Reshaping a nanobody against a rotifer MIT domain protein

The target is an MIT domain-containing protein from Rotaria sp. Silwood2, and the sequence used may be just one domain of it. The site is a helical surface that mixes hydrophobic side chains with charged and polar ones. The binder is a 120-residue nanobody, numbered sequentially along its chain rather than by an antibody scheme.

Target sequence: MNSTEKAVEKLTGKIRHDLAMLYRQEAEHALNEQDDRITAKRLFAKSAKCYELLANETREKVKQYETTQRP

Starting nanobody: EVQLVESGGGLVQAGGSLRLSCAASGFTVSRGLFYWYRQAPGKEREWVAAIGGEGSPYYADSVKGRFTISRDNSKNTVYLQMNSLKPEDTAVYYCNVLVYRRSSGFRYYWGQGTQVTVSS

Predicted structure:
């Protein structure tokens, strides 16, 4: 719980796509290289959560352009 | 064992340039999510730049257009090119990585830092 850890957590939204891909890549390594299905399931779930959050962020961009007027 | 070693810091005049290096060992840099942070005396450590596994760069607003983060997989090294340096860029610069280890899961690892001093 230091200021460095807080700064890293604030970045999560900015780099969420890269986090999603990192979680997925390591889940695939756990499954394919180690046959560790428990670890793979856990990491795939973290990746899926990142993709959910990305979808929400994309939806927010749609709302931003809805202020573009057509009288 | 994950290790990060920063180098390339030094004293430079305002408007000048420096390139920082972060040499990684114990893992392949393409499997890590890399960050540069800096910490000026008496201040909180602040994020500067990040580079993901696919090479997509991200920057803090204060350095955008002046700093470039990059990765050289053949040298297992991440770089920070710093141009148009200002006295407010004076800080210790730290390399940081998020990487998966079977023994500990995903963890952040830090280098010891390299000093950058920008004089007017």
């Amino acid at each position: 719980m230091n200021s460095t850890e807080k700064a890293v957590e604030k970045l999560t939204g900015k780099i969420r796509h890269d986090l999603a891909m990192l979680y997925r890549q390591e889940a695939e390594h756990a499954l394919n290289e180690q046959d560790d299905r428990i670890t793979a399931k856990r990491l795939f779930a973290k990746s899926a959560k990142c993709y959910e959050l990305l979808a929400n962020e994309t939806r927010e961009k749609v709302k931003q352009y809805e202020t573009t007027q057509r009288p | 064992e994950v290790q990060l070693v920063e180098s390339g810091g030094g004293l430079v005049q305002a408007g000048g340039s420096l390139r920082l290096s972060c040499a990684a060992s114990g893992f392949t840099v393409s499997r890590g999510l890399f960050y540069w942070y800096r910490q000026a005396p008496g201040k909180e450590r602040e994020w500067v730049a990040a580079i993901g596994g696919e090479g997509s760069p991200y920057y803090a607003d204060s350095v955008k257009g002046r700093f470039t983060i990059s990765r050289d997989n053949s040298k297992n090294t991440v770089y920070l090119q710093m141009n148009s340096l200002k006295p407010e860029d004076t800080a210790v610069y730290y390399c940081n990585v998020l990487v998966y280890r079977r023994s500990s899961g995903f963890r952040y690892y830090w280098g010891q830092g390299t000093q950058v001093t920008v004089s007017s």

All structures and effects on binding here are computed by modelling the interface, and none is measured. Each design is built from, and compared with, the best one so far, called the working design.

If Tyr35→Glu is applied to the binder's CDR1, binding is predicted to go down. Tyr35 rests against target Leu11 and Ile15, whereas the variant cannot be placed reliably. Burying a carboxylate against two hydrophobic side chains is probably costly, and the replacement is dropped.

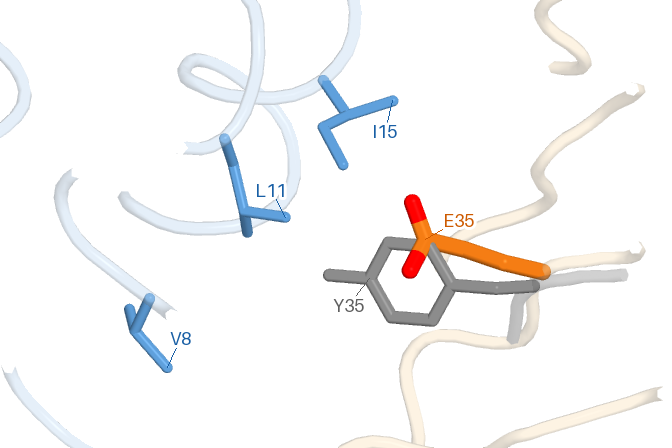
Tyr35→Glu near target Val8, Leu11 and Ile15, with the old side chain gray, the new one orange and target residues blue. The close-ups each come from a single predicted structure, whose polar contacts are dashed; the text counts only contacts that most of the models share.

The Tyr58→Leu form, altered in CDR2, is predicted to perform worse than the working design. Tyr58 lies against target Ile15 and Asp18 and hydrogen-bonds to the latter. Leucine's side chain cannot make that bond, which may be why no dependable complex emerges. Tyrosine stays.

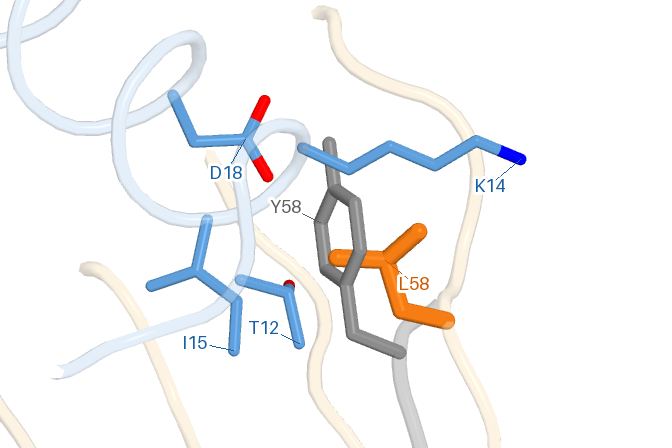
Tyr58→Leu near target Lys14, Ile15 and Asp18.

Swapping in Leu98→Ile in CDR3 is expected to leave a weaker binder. Leu98 touches target Leu22, but the variant's position is uncertain. Isoleucine is just as hydrophobic yet branches nearer the backbone, so shape may matter here. Leucine is retained.

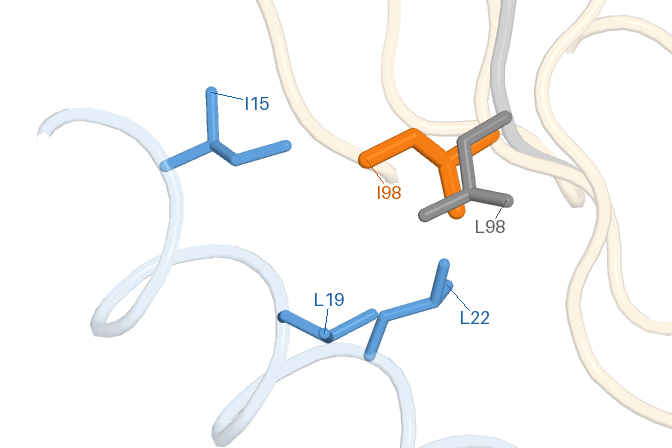
Leu98→Ile near target Ile15, Leu19 and Leu22.

Introducing Ser56→Lys and Tyr58→His together into CDR2 greatly increases predicted affinity. Lys56 only grazes target Asp18, as serine did. His58 preserves tyrosine's contacts with target Ile15 and Asp18, including the hydrogen bond, and binder Leu33 now reaches Asp18 too. A positive charge and a compact hydrogen-bonding ring could both suit this acidic spot, but neither can be credited alone. Both enter the working design.

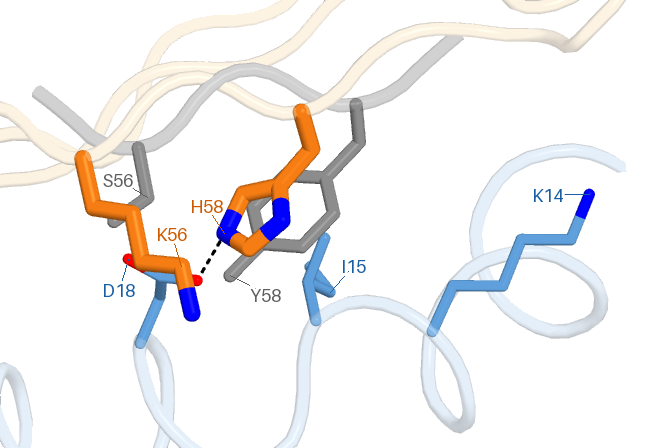
Ser56→Lys and Tyr58→His near target Lys14, Ile15 and Asp18.

For Gly52→Ala in CDR2, the computed effect on binding is unfavorable. Glycine has no lasting contact, while alanine touches target Asp18. However, binder Leu33 and His58 stop packing against Asp18, and binder Glu54 leaves target Met21. The methyl group seems to add too little to repay these losses, so it is not kept.

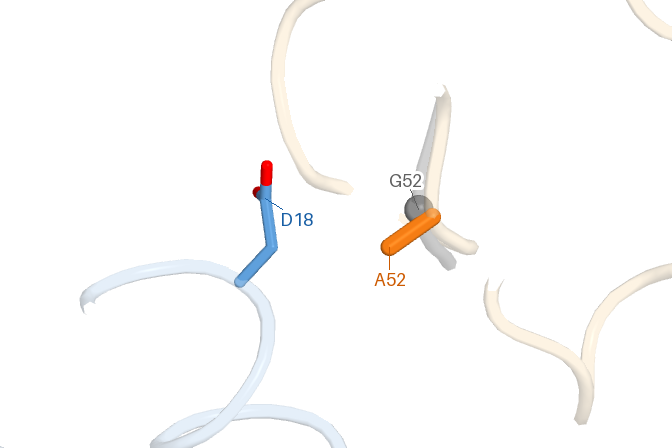
Gly52→Ala near target Asp18.

If Arg31→Lys is applied to CDR1, modelled binding falls sharply. Arg31 forms a salt bridge with target Glu26 and both leans on and hydrogen-bonds to target His29. With lysine, the complex is unresolved. Charge alone appears insufficient, perhaps because arginine's flat guanidinium group can serve both partners at once. Arginine stays.

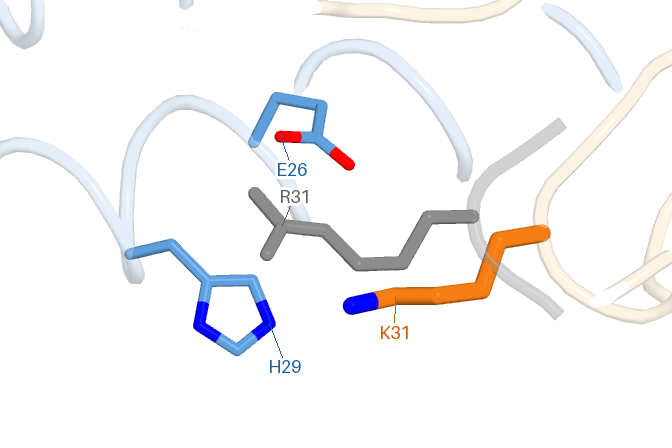
Arg31→Lys near target Glu26 and His29.

The form with Tyr35→Asp and Phe106→Leu is predicted to perform far worse than the working design. Tyr35 covers target Leu11 and Ile15, while Phe106 in CDR3 spans target Leu22, Tyr23, Glu26 and Leu43. The variant has no trustworthy placement. Either the acid on a hydrophobic patch or the missing phenyl ring could be responsible, and both replacements are discarded.

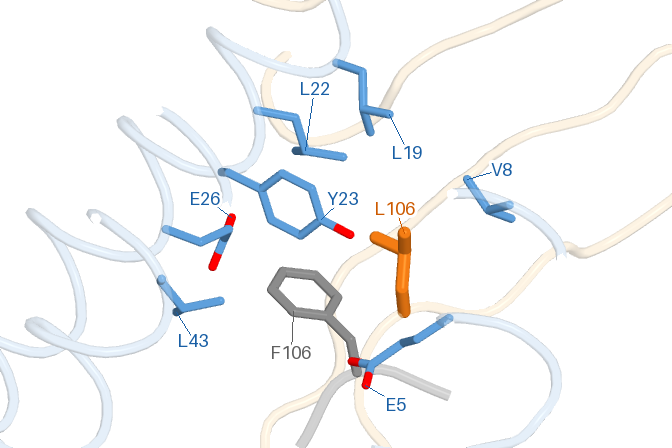
Phe106→Leu near target Leu19, Leu22, Tyr23, Glu26 and Leu43.

Swapping in Asn96→Lys and Phe106→Tyr, both in CDR3, is expected to leave a much weaker binder. Asn96 makes no consistent target contact, while Phe106 sits in the largely hydrophobic patch around target Leu22 and Leu43. An added charge or an added hydroxyl might be hard to accommodate, but without a reliable complex the cause stays open. Neither is kept.

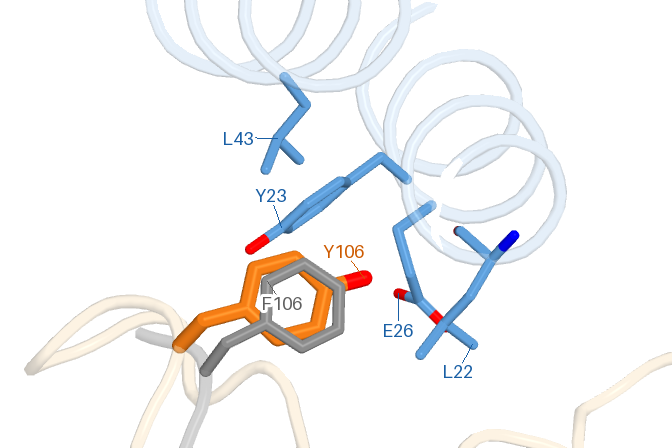
Phe106→Tyr near target Leu22, Tyr23, Glu26 and Leu43.

Introducing Asn96→Trp alone greatly decreases predicted affinity. Asparagine has no regular target contact to lose, and the variant cannot be positioned with confidence, so contacts do not explain this. Position 96 may help support the base of CDR3, and it remains asparagine.

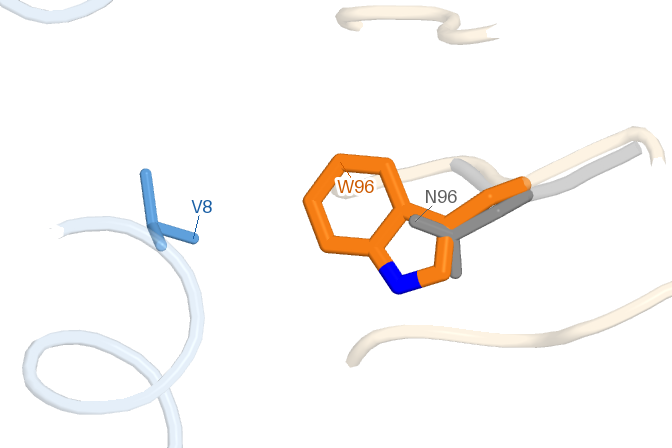
Asn96→Trp near target Val8.

For Glu54→Asp in CDR2, the computed effect is strongly unfavorable. Both side chains touch target Met21, but the shorter one puts its carboxylate close to target Asp18. Repulsion between like charges is the likely cost, so glutamate stays.

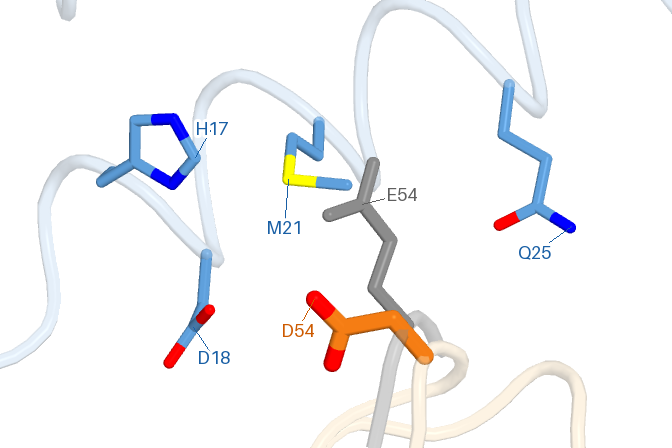
Glu54→Asp near target His17, Asp18, Met21 and Gln25.

If Arg31→Ala and Asn96→Pro are applied, binding is predicted to drop steeply, and no credible complex forms in the model. Alanine cannot reproduce arginine's bonds to target Glu26 and His29, and proline may distort the strand leading into CDR3. Their effects cannot be separated, and the pair is set aside.

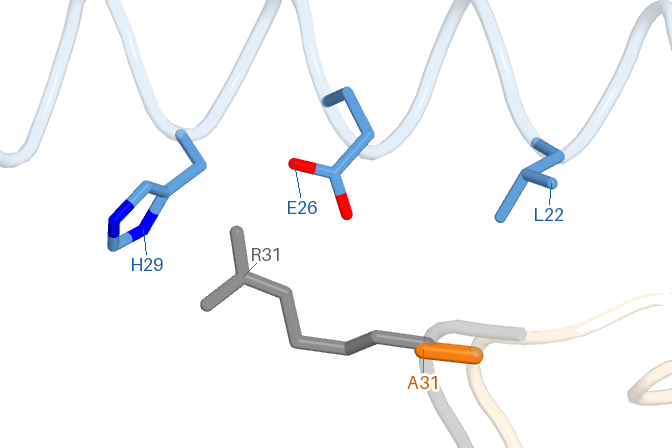
Arg31→Ala near target Leu22, Glu26 and His29.

The form with Arg102→Tyr and Phe106→Leu in CDR3 is predicted to fall far short of the working design. Arg102 only brushes target Gln34, whereas Tyr102 hydrogen-bonds to target Asp36 and touches Thr39. Leu106 keeps target Tyr23 and picks up Leu19, but gives up Leu22, Glu26 and Leu43. Binder Leu98 also loses target Leu22, and binder His58 its packing on target Asp18. New contacts at the edge apparently cannot offset a looser center, and neither replacement is adopted.

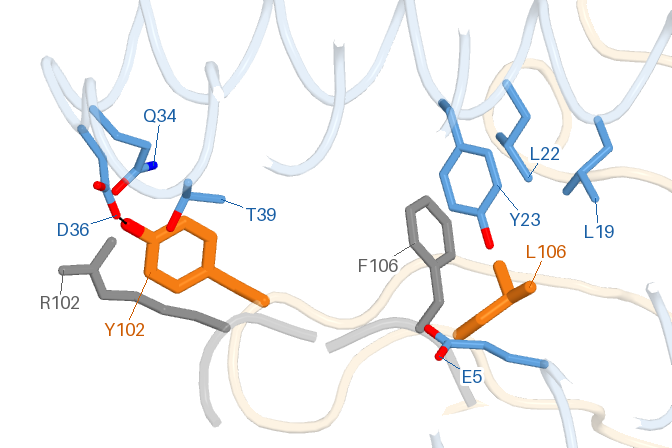
Arg102→Tyr and Phe106→Leu near target Leu19, Leu22, Tyr23, Gln34, Asp36 and Thr39.

Swapping in Tyr108→Val in CDR3 is expected to leave a far weaker binder. Tyr108 touches target Val8 in the starting complex but has no persistent contact in the working design, and the variant's placement is unreliable. The contacts offer little explanation, though the ring may brace the loop. Tyrosine is retained.

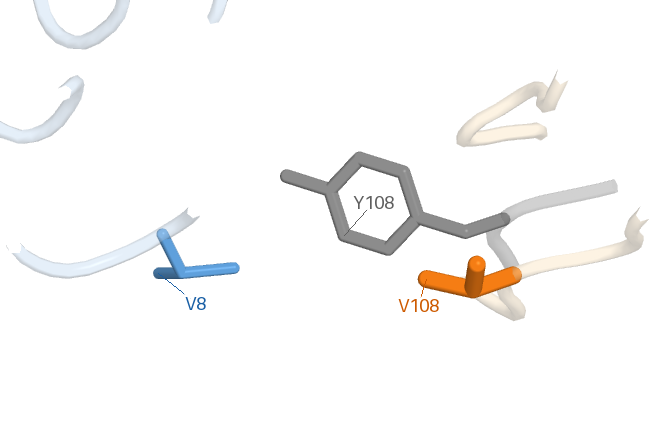
Tyr108→Val near target Val8.

Introducing Arg102→Ala decreases predicted affinity. Arginine's light touch on target Gln34 disappears, and alanine makes no stable contact instead. That is a small loss, so the long side chain may also help through attraction to nearby target acids such as Asp36. Arginine stays.

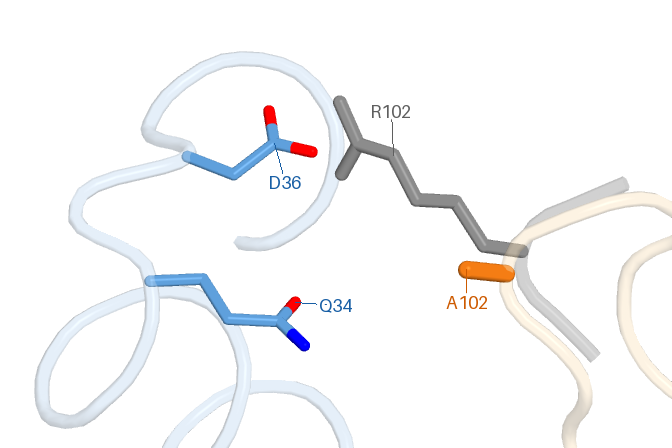
Arg102→Ala near target Gln34 and Asp36.

For Phe106→Leu with Tyr108→His, the computed effect is unfavorable. His108 gains a contact with target Val8, but Leu106 holds only Tyr23 of phenylalanine's four target partners, and binder Leu98 again loses target Leu22. This suggests that leucine fills the patch poorly, although it is never tested alone. The working design is unchanged.

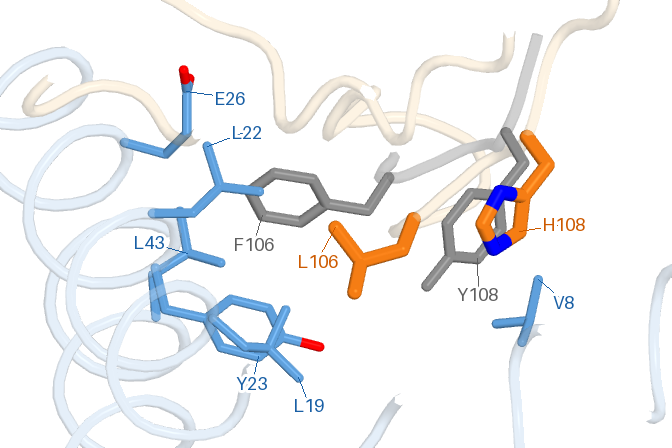
Phe106→Leu and Tyr108→His near target Val8, Leu22, Tyr23, Glu26 and Leu43.

If Gly52→Asp is applied, predicted binding goes down sharply. Glycine makes no firm contact, and the variant yields no dependable complex. Position 52 lies beside target Asp18, so another carboxylate there would probably be repelled. It is dropped.

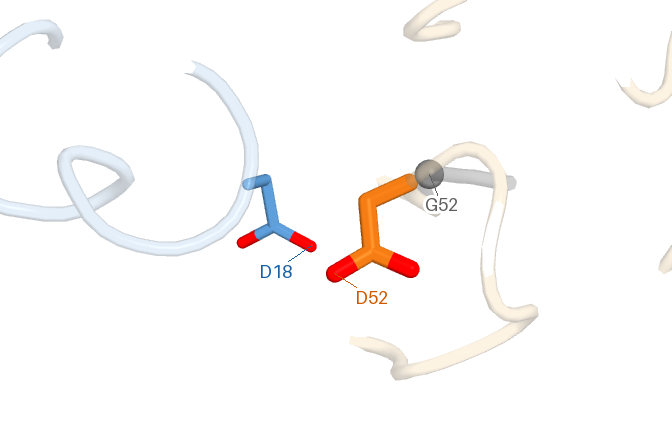
Gly52→Asp, laid onto the earlier design's pose, near target Asp18.

The form with Arg31→Gly and Arg102→Leu is predicted to perform far worse than the working design, and its position on the target is undetermined. It removes the side chain that grips target Glu26 and His29 along with the one skimming target Gln34. Replacing either arginine alone already fares worse, so both losses may contribute. Both arginines remain.

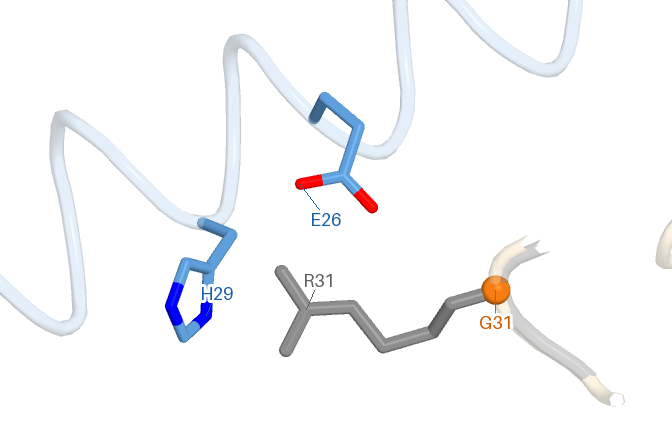
Arg31→Gly, laid onto the earlier design's pose, near target Glu26 and His29.

Swapping in Tyr35→Val is expected to leave a stronger binder. Valine keeps target Leu11 and releases Ile15, while the binder's framework gains contacts: Tyr37 meets target Ala7, Glu44 forms a salt bridge with target Lys6, and Arg45 makes a backbone hydrogen bond to target Ser3. Unlike the acids tried here, valine is hydrophobic, and its small size may let the framework settle closer to the helix. It joins the working design.

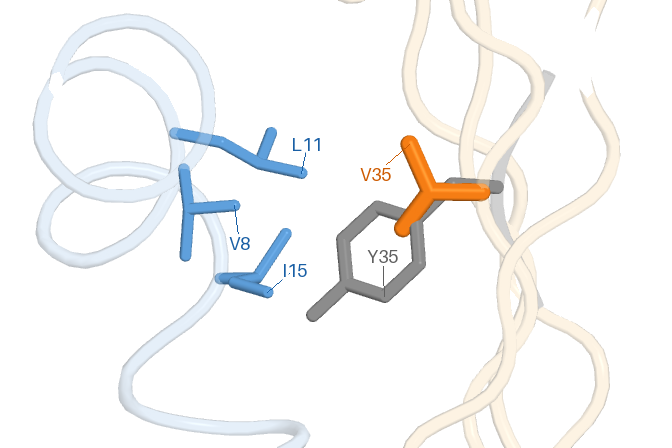
Tyr35→Val near target Val8, Leu11 and Ile15.

Introducing Gly52→Tyr increases predicted affinity. Where glycine now just grazes target Asp18, tyrosine lies across Asp18, Met21 and Leu22. Binder Leu33, Arg102 and Trp110 gain packing on target Leu22, Gln34 and Val8, respectively, though binder His58 loses its packing on target Asp18. The ring seems to reach hydrophobic surface that alanine cannot, without aspartate's charge, and it is carried forward.

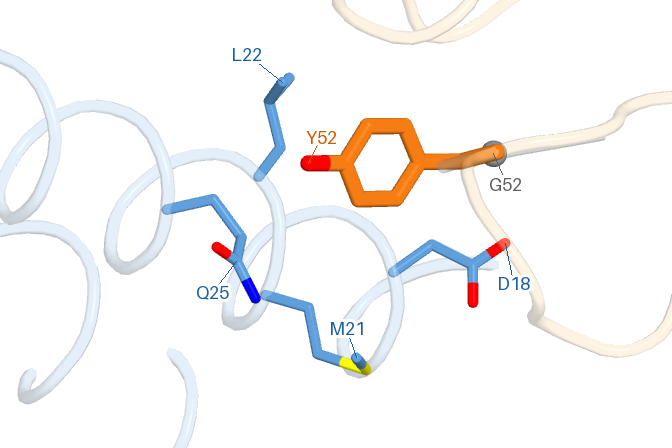
Gly52→Tyr near target Asp18, Met21, Leu22 and Gln25.

The best design overall combines Tyr35→Val, Gly52→Tyr, Ser56→Lys and Tyr58→His. Its interface is modelled with confidence, and it is predicted to bind far better than the starting nanobody.

Final nanobody: EVQLVESGGGLVQAGGSLRLSCAASGFTVSRGLFVWYRQAPGKEREWVAAIYGEGKPHYADSVKGRFTISRDNSKNTVYLQMNSLKPEDTAVYYCNVLVYRRSSGFRYYWGQGTQVTVSS

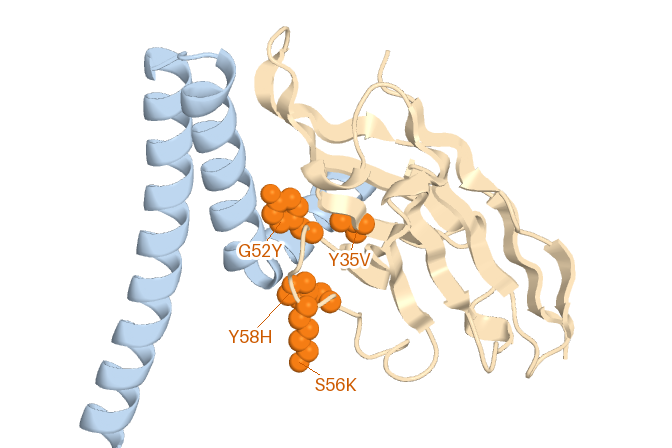
The whole final complex, with the target pale blue, the binder pale orange and side chains that differ from the start as orange spheres.

Against this target, the predictions favor hydrophobic cover along the helical face. Binder Tyr37, Trp47 and Trp110 meet the stretch from target Thr4 to Lys14, with a small nonpolar residue at binder position 35 against target Leu11. Binder Leu33, Tyr52, Leu98 and Phe106 converge on target Leu22, and Phe106 and Tyr100 extend the cover to target Leu43. The favored polar anchors are arginine at binder position 31, facing target Glu26 and His29, and a hydrogen-bonding ring at 58, facing target Asp18, best seen as histidine accompanied by Lys56.

The predictions disfavor acids at binder positions 35 and 52, shortening Glu54, and trimming Arg102 or Tyr108, while every design altering Asn96 or Phe106 fares worse. Even lysine for binder Arg31 or isoleucine for Leu98 is predicted to weaken binding, so shape appears to count as much as chemical class.